# Editing an antibody against a Bacteroidota amidase domain protein

The target is an N-acetylmuramoyl-L-alanine amidase domain-containing protein from Bacteroidota.

Target sequence: MKRHIKYIIVHSTATFDPKVSQFYGDFHYVVERSGEIKRIHPESSIVKNVPEADNEAIHIAYAGGRNKSGNLGDTRTPVQEESLFNKIIALSVKYPSARIMGHEEFDAASGCPGFSVKEWLKGYEPGIAVA

Starting antibody Fv, with each chain numbered sequentially: VH: QVQLVQSGAEVKKPGASVKVSCKASGYTFTDHFMNWVRQAPGQGLEWMGDILPRVGSTQYDKKFQGRVTMTRDTSISTAYMELSRLRSDDTAVYYCARVYYGEDTAASMDVWGQGTTVTVSS VL: DIQMTQSPSFLSASVGDRVTITCRASQGFGNRLAWYQQKPEKAPKRLIYALDKLASGVPSRFSGSGSGTEFTLTISSLQPEDFATYYCQQNILNIFTFGQGTKLEIK

All structures and binding changes here are computed predictions, not lab measurements.

## 1. Light F29I

Light F29I is predicted to reduce affinity sharply compared with the starting design. The CDR-L1 phenylalanine rests against target I89, but the isoleucine mutant cannot be placed reliably on the target, so there are no new contacts to explain the loss. Isoleucine branches close to the backbone, which may suit this loop poorly. The edit is dropped.

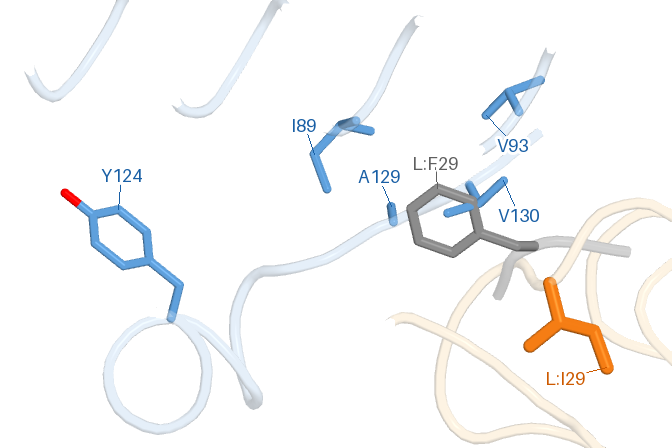
Light F29I, with the old side chain in gray, the new one in orange, and target I89, V93, Y124, A129 and V130 in blue. Throughout, dashed lines are the polar contacts of just the one model drawn; the text counts only contacts that most of the models share.

## 2. Heavy Y101D and light N91H

With heavy Y101D/light N91H, predicted binding improves. In CDR-H3, the tyrosine lies against target K6. Aspartate keeps that contact, adds a salt bridge to the lysine and makes a backbone hydrogen bond to target H4. Light position 91, in CDR-L3, goes from no lasting contact to grazing target P96.

Elsewhere, an unfavorable pairing of heavy R54 with target K6 disappears, as do the contacts of heavy G102 with target S97 and light F29 with target I89. Better charge matching around target K6 is a plausible explanation, though neither edit is tested alone. Both carry forward.

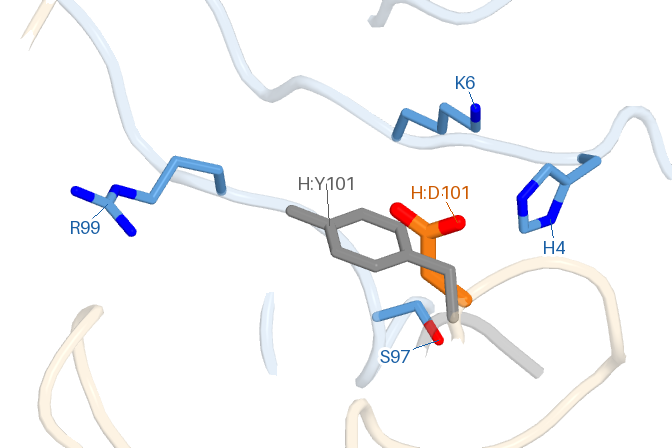
Heavy Y101D with target H4, K6, S97 and R99.

## 3. Light N94Q

In this model, light N94Q appears to leave the antibody worse at binding than the best design so far. The CDR-L3 asparagine fits against target R99 and I100 and hydrogen bonds to the I100 backbone. Glutamine retains only the R99 contact. Both side chains end in an amide, so the extra carbon probably carries that group out of position. Asparagine stays.

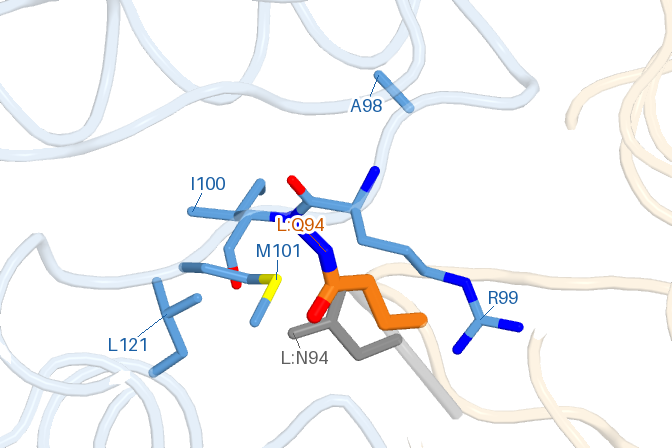
Light N94Q with target A98, R99, I100, M101 and L121.

## 4. Heavy T105I

For heavy T105I, computed binding comes out level with the best design so far. The CDR-H3 threonine makes a backbone hydrogen bond to target S97, whereas isoleucine only brushes target P96 and S97. That particular bond seems dispensable, but the greasier side chain brings no benefit and is not kept.

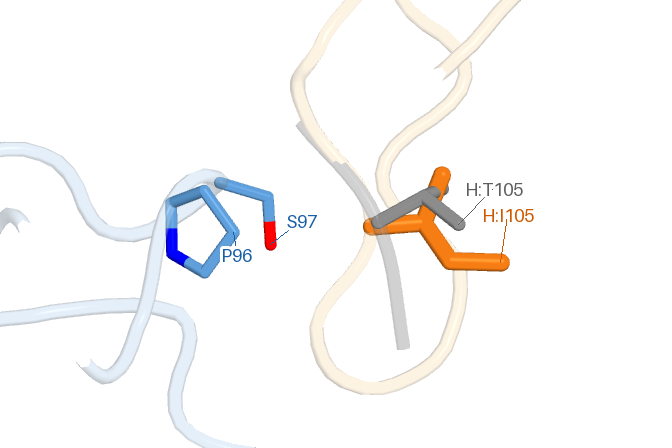
Heavy T105I with target P96 and S97.

## 5. Light I92V

Between the best design so far and the light I92V mutant, neither is predicted to bind better. This CDR-L3 position has no lasting target contact with either side chain, which may be why removing a carbon matters little. Neighboring light L93 picks up a contact with target F85, to no evident advantage. Isoleucine remains.

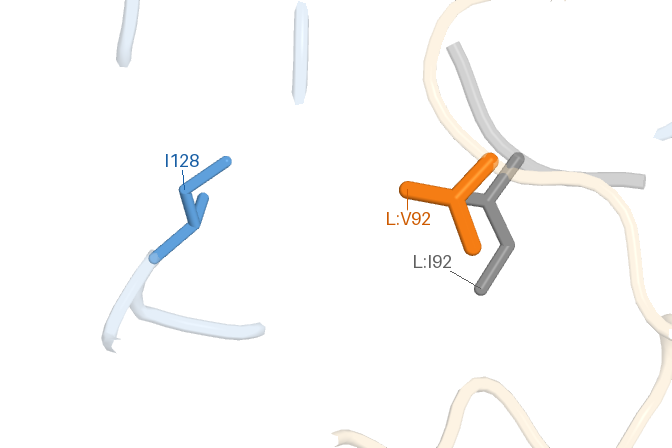
Light I92V with target I128.

## 6. Heavy G102L/T105I

Heavy G102L/T105I is predicted to preserve the affinity of the best design so far. Leucine at heavy 102 only skims target H4, as glycine does, while isoleucine at heavy 105 now bonds to target S97 backbone to backbone, an interaction that needs no threonine hydroxyl.

Hydrogen bonds also form from heavy R54 to target Y7 and from the heavy E103 backbone to target S97. However, target K6 again sits near the positive heavy R54 and loses its packing with heavy D101. These shifts may cancel out, and neither edit is kept.

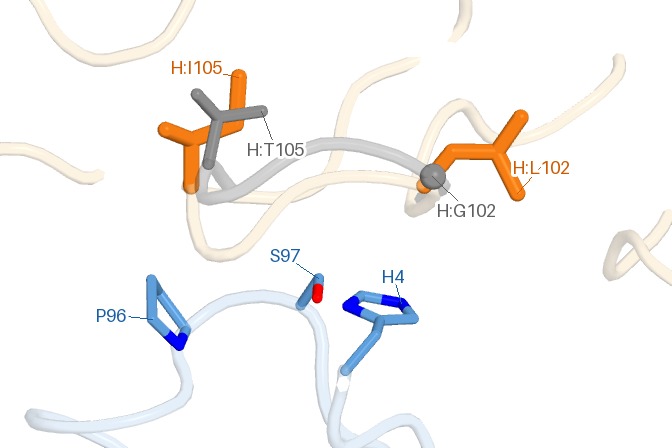
Heavy G102L/T105I with target H4, P96 and S97.

## 7. Light G30E

With light G30E, modelled binding improves on the best design so far. Neither glycine nor glutamate holds a contact with the target from this CDR-L1 position, and heavy D101 loses its packing against target K6, so the contacts do not explain the gain. A less flexible loop or a longer-range charge effect is possible. The edit carries forward.

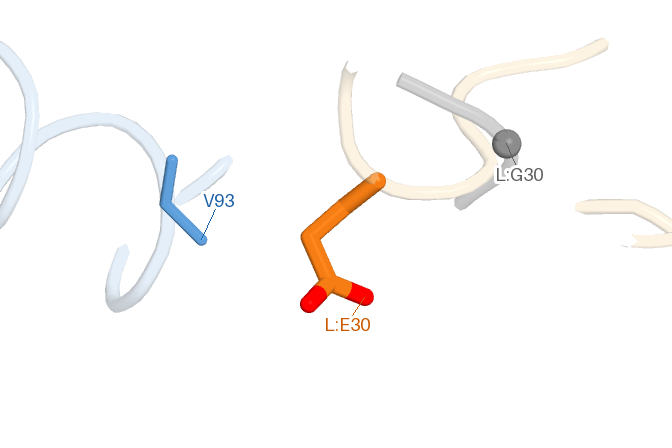
Light G30E with target V93.

## 8. Heavy D31W and light G28W/N94S

In this model, heavy D31W with light G28W/N94S appears to bind worse than the best design so far. Heavy W31, in CDR-H1, keeps the backbone hydrogen bond to target K6 and adds packing against target K6 and E56. Light W28, despite its bulk, only grazes target V130, as glycine does. Light S94 still bonds to the target I100 backbone but gives up asparagine's close fit against R99 and I100.

Heavy R54 gains a hydrogen bond to the target E52 backbone, while salt bridges from heavy K62 to target E125 and heavy D104 to target K2 vanish. The losses may outweigh the new contacts, but no single edit can be blamed. All are dropped.

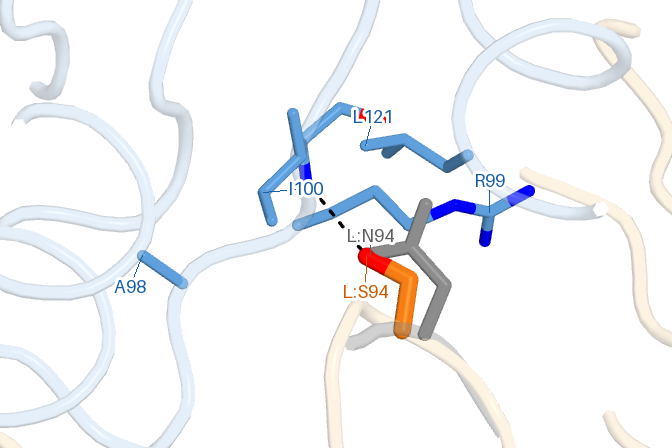
Light N94S with target A98, R99, I100 and L121.

## 9. Heavy S57H/E103L

For heavy S57H/E103L, the predicted result is a large loss in binding relative to the best design so far. In CDR-H2, serine hydrogen bonds to target E105. Histidine instead bonds to that residue's backbone and presses against target M101 and E105. In CDR-H3, leucine lies against target H4, as glutamate does.

Meanwhile, heavy L52 loses target M101, and the heavy framework residues K62 and Q65 lose their links to target E125 and K122, respectively. The larger histidine might be displacing this side of the antibody, although the leucine could also contribute. Neither is kept.

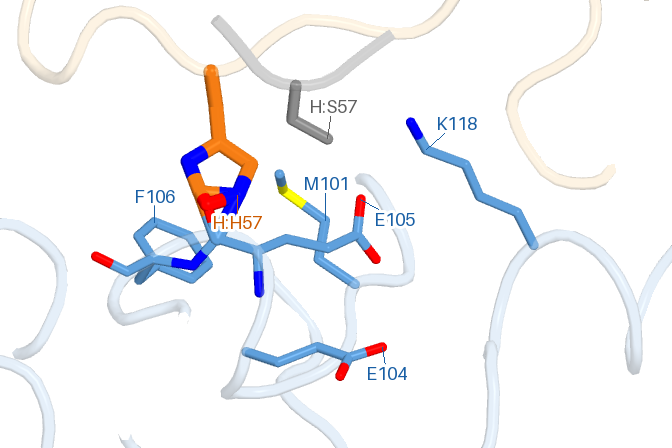
Heavy S57H with target M101, E104, E105, F106 and K118.

## 10. Light F29R/H91Q

Of the best design so far and the light F29R/H91Q mutant, neither has the edge in predicted binding. Light F29 by now rests on target I128 and V130, whereas arginine only brushes target I89 and A129. Light H91 has come to pack against and hydrogen bond to target R99, while glutamine just skims target P96 and R99.

Heavy E103 gains a backbone hydrogen bond to target S97, and light L93 meets target F85. Target E125 loses both its salt bridge to heavy K62 and its unfavorable neighbor, light D1. These shifts may offset one another, and an aromatic ring at light 29 is apparently not essential here. The edits are set aside.

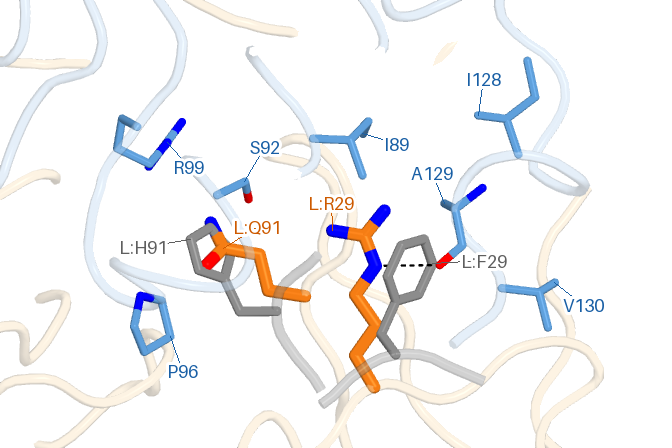
Light F29R/H91Q with target I89, P96, R99, I128, A129 and V130.

## 11. Heavy F33W/S57A/E103P

Heavy F33W/S57A/E103P is predicted to enhance affinity over the best design so far. In CDR-H1, phenylalanine contacts target R99, and the larger tryptophan spans both R99 and M101. Alanine at heavy 57 gives up the hydrogen bond to target E105 and only grazes it and M101. Proline at heavy 103 maintains the packing against target H4. Heavy L52 and R54 lose their packing with target M101 and E52, respectively.

The broader ring may cover the target's strand better, and proline may steady CDR-H3, but their effects cannot be separated. All three edits carry forward.

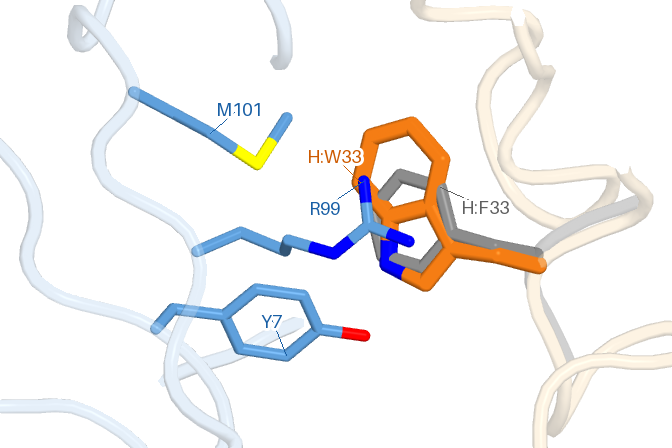
Heavy F33W with target Y7, R99 and M101.

## 12. Heavy R54K

With heavy R54K, predicted binding holds steady against the best design so far. Both arginine and lysine hydrogen bond from CDR-H2 to the target E52 backbone, suggesting that either long, positive donor will serve. Light D1 also ceases to sit near the like-charged target E125, without apparent benefit. Arginine stays.

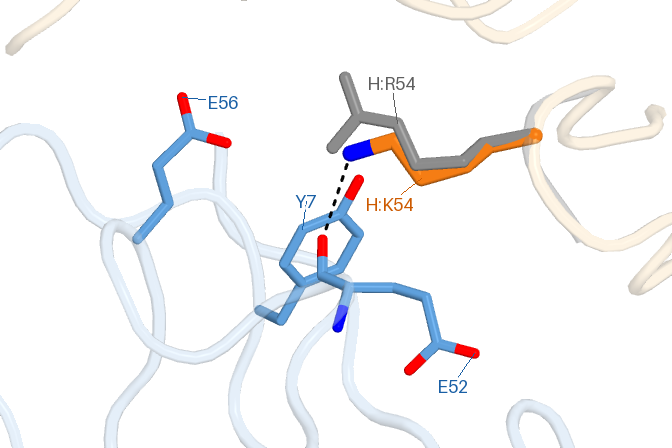
Heavy R54K with target Y7, E52 and E56.

## 13. Heavy D50E

In this model, heavy D50E appears to leave binding no better or worse than in the best design so far. Either CDR-H2 acid forms a salt bridge with target R99, so the pairing seems to tolerate an extra carbon. The close approach of light D1 to target E125 again disappears. Aspartate is retained.

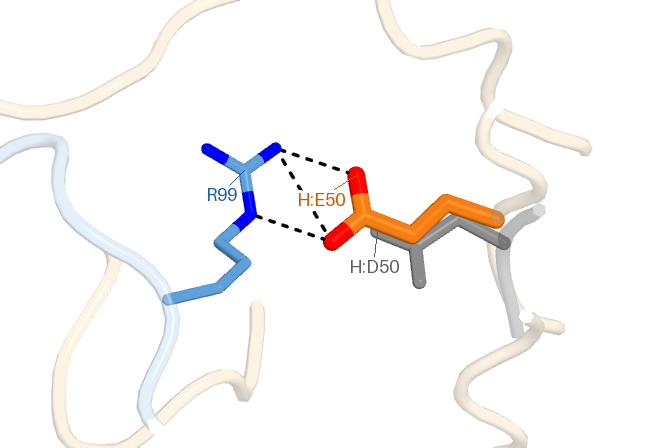
Heavy D50E with target R99.

## 14. Heavy A106G

For heavy A106G, computed binding shows a gain over the best design so far. The CDR-H3 alanine only brushes target P96 and S97, whereas glycine makes a backbone hydrogen bond to S97. Neighboring heavy T105 loses its backbone-to-backbone bond with that serine, though it remains hydrogen bonded to it. Removing the methyl group probably lets the loop settle more comfortably against the target. The edit carries forward.

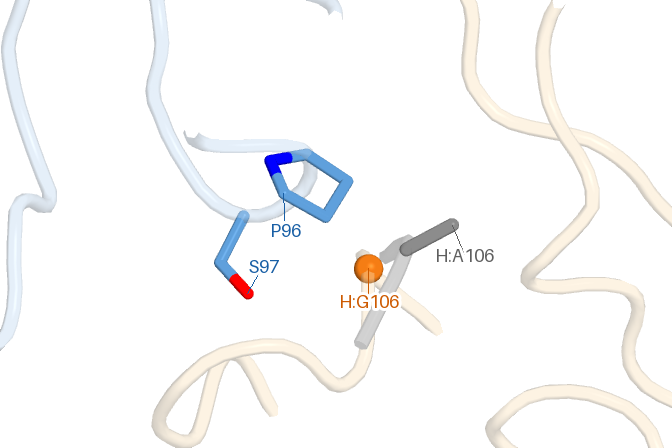
Heavy A106G with target P96 and S97.

## 15. Heavy D50Y/G102S and light N94I

Between the best design so far and the mutant carrying heavy D50Y/G102S with light N94I, the former is predicted to bind far better. Before the edits, heavy D50 pairs with target R99, heavy G102 makes a backbone hydrogen bond to target S97, and light N94 engages target R99 and I100.

The mutant has no reliably modelled position on the target, so its contacts are unknown. Tyrosine lacks the charge for a salt bridge, serine restricts the backbone more than glycine, and isoleucine's side chain cannot hydrogen bond. Any of these could contribute, and all are dropped.

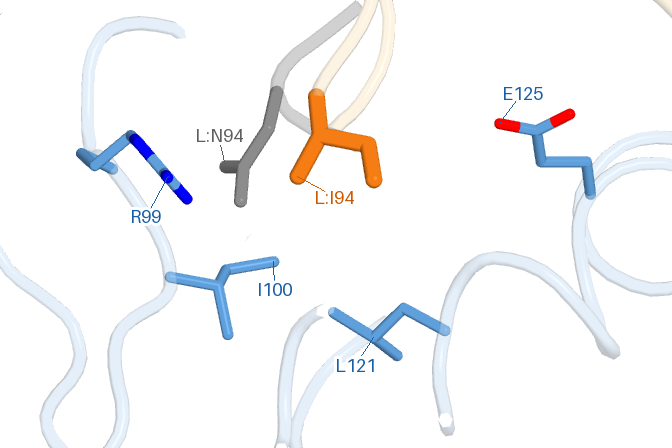
Light N94I with target R99, I100, L121 and E125.

## The final design

The overall best design carries heavy F33W/S57A/Y101D/E103P/A106G and light G30E/N91H. It is predicted to bind far better than the starting antibody, and its interface is modelled with confidence.

Final sequence: VH: QVQLVQSGAEVKKPGASVKVSCKASGYTFTDHWMNWVRQAPGQGLEWMGDILPRVGATQYDKKFQGRVTMTRDTSISTAYMELSRLRSDDTAVYYCARVYDGPDTGASMDVWGQGTTVTVSS VL: DIQMTQSPSFLSASVGDRVTITCRASQGFENRLAWYQQKPEKAPKRLIYALDKLASGVPSRFSGSGSGTEFTLTISSLQPEDFATYYCQQHILNIFTFGQGTKLEIK

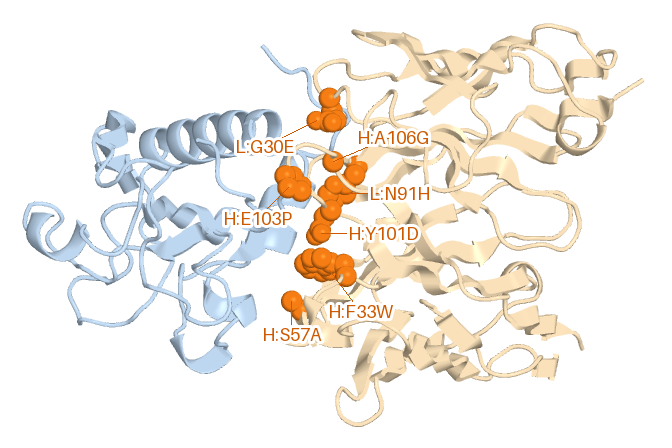
The whole final complex, with the target in pale blue, the antibody in pale orange and the side chains that differ from the start as orange spheres.

## What this target wants from a binder

The predictions favor a close fit around the target strand from R99 to M101. That means an acid of either length at heavy 50, a broad aromatic ring at heavy 33, and asparagine at light 94 to reach the target I100 backbone.

In CDR-H3, the favored design places acids at heavy 101 and 104 opposite target K6 and K2, and proline at heavy 103 against target H4. It holds target S97 through backbone hydrogen bonds, with glycine preferred to alanine at heavy 106. Glutamate at light 30 also improves predicted binding, for reasons the contacts do not reveal. Support for heavy W33, A57, D101 and P103 and light H91 is less direct, since each arrives with other edits.

The predictions argue most directly against isoleucine at light 29 and glutamine at light 94. More tentatively, they favor keeping heavy 57 small, keeping the charge at heavy 50, and preserving the framework links from heavy K62 and Q65 to target E125 and K122.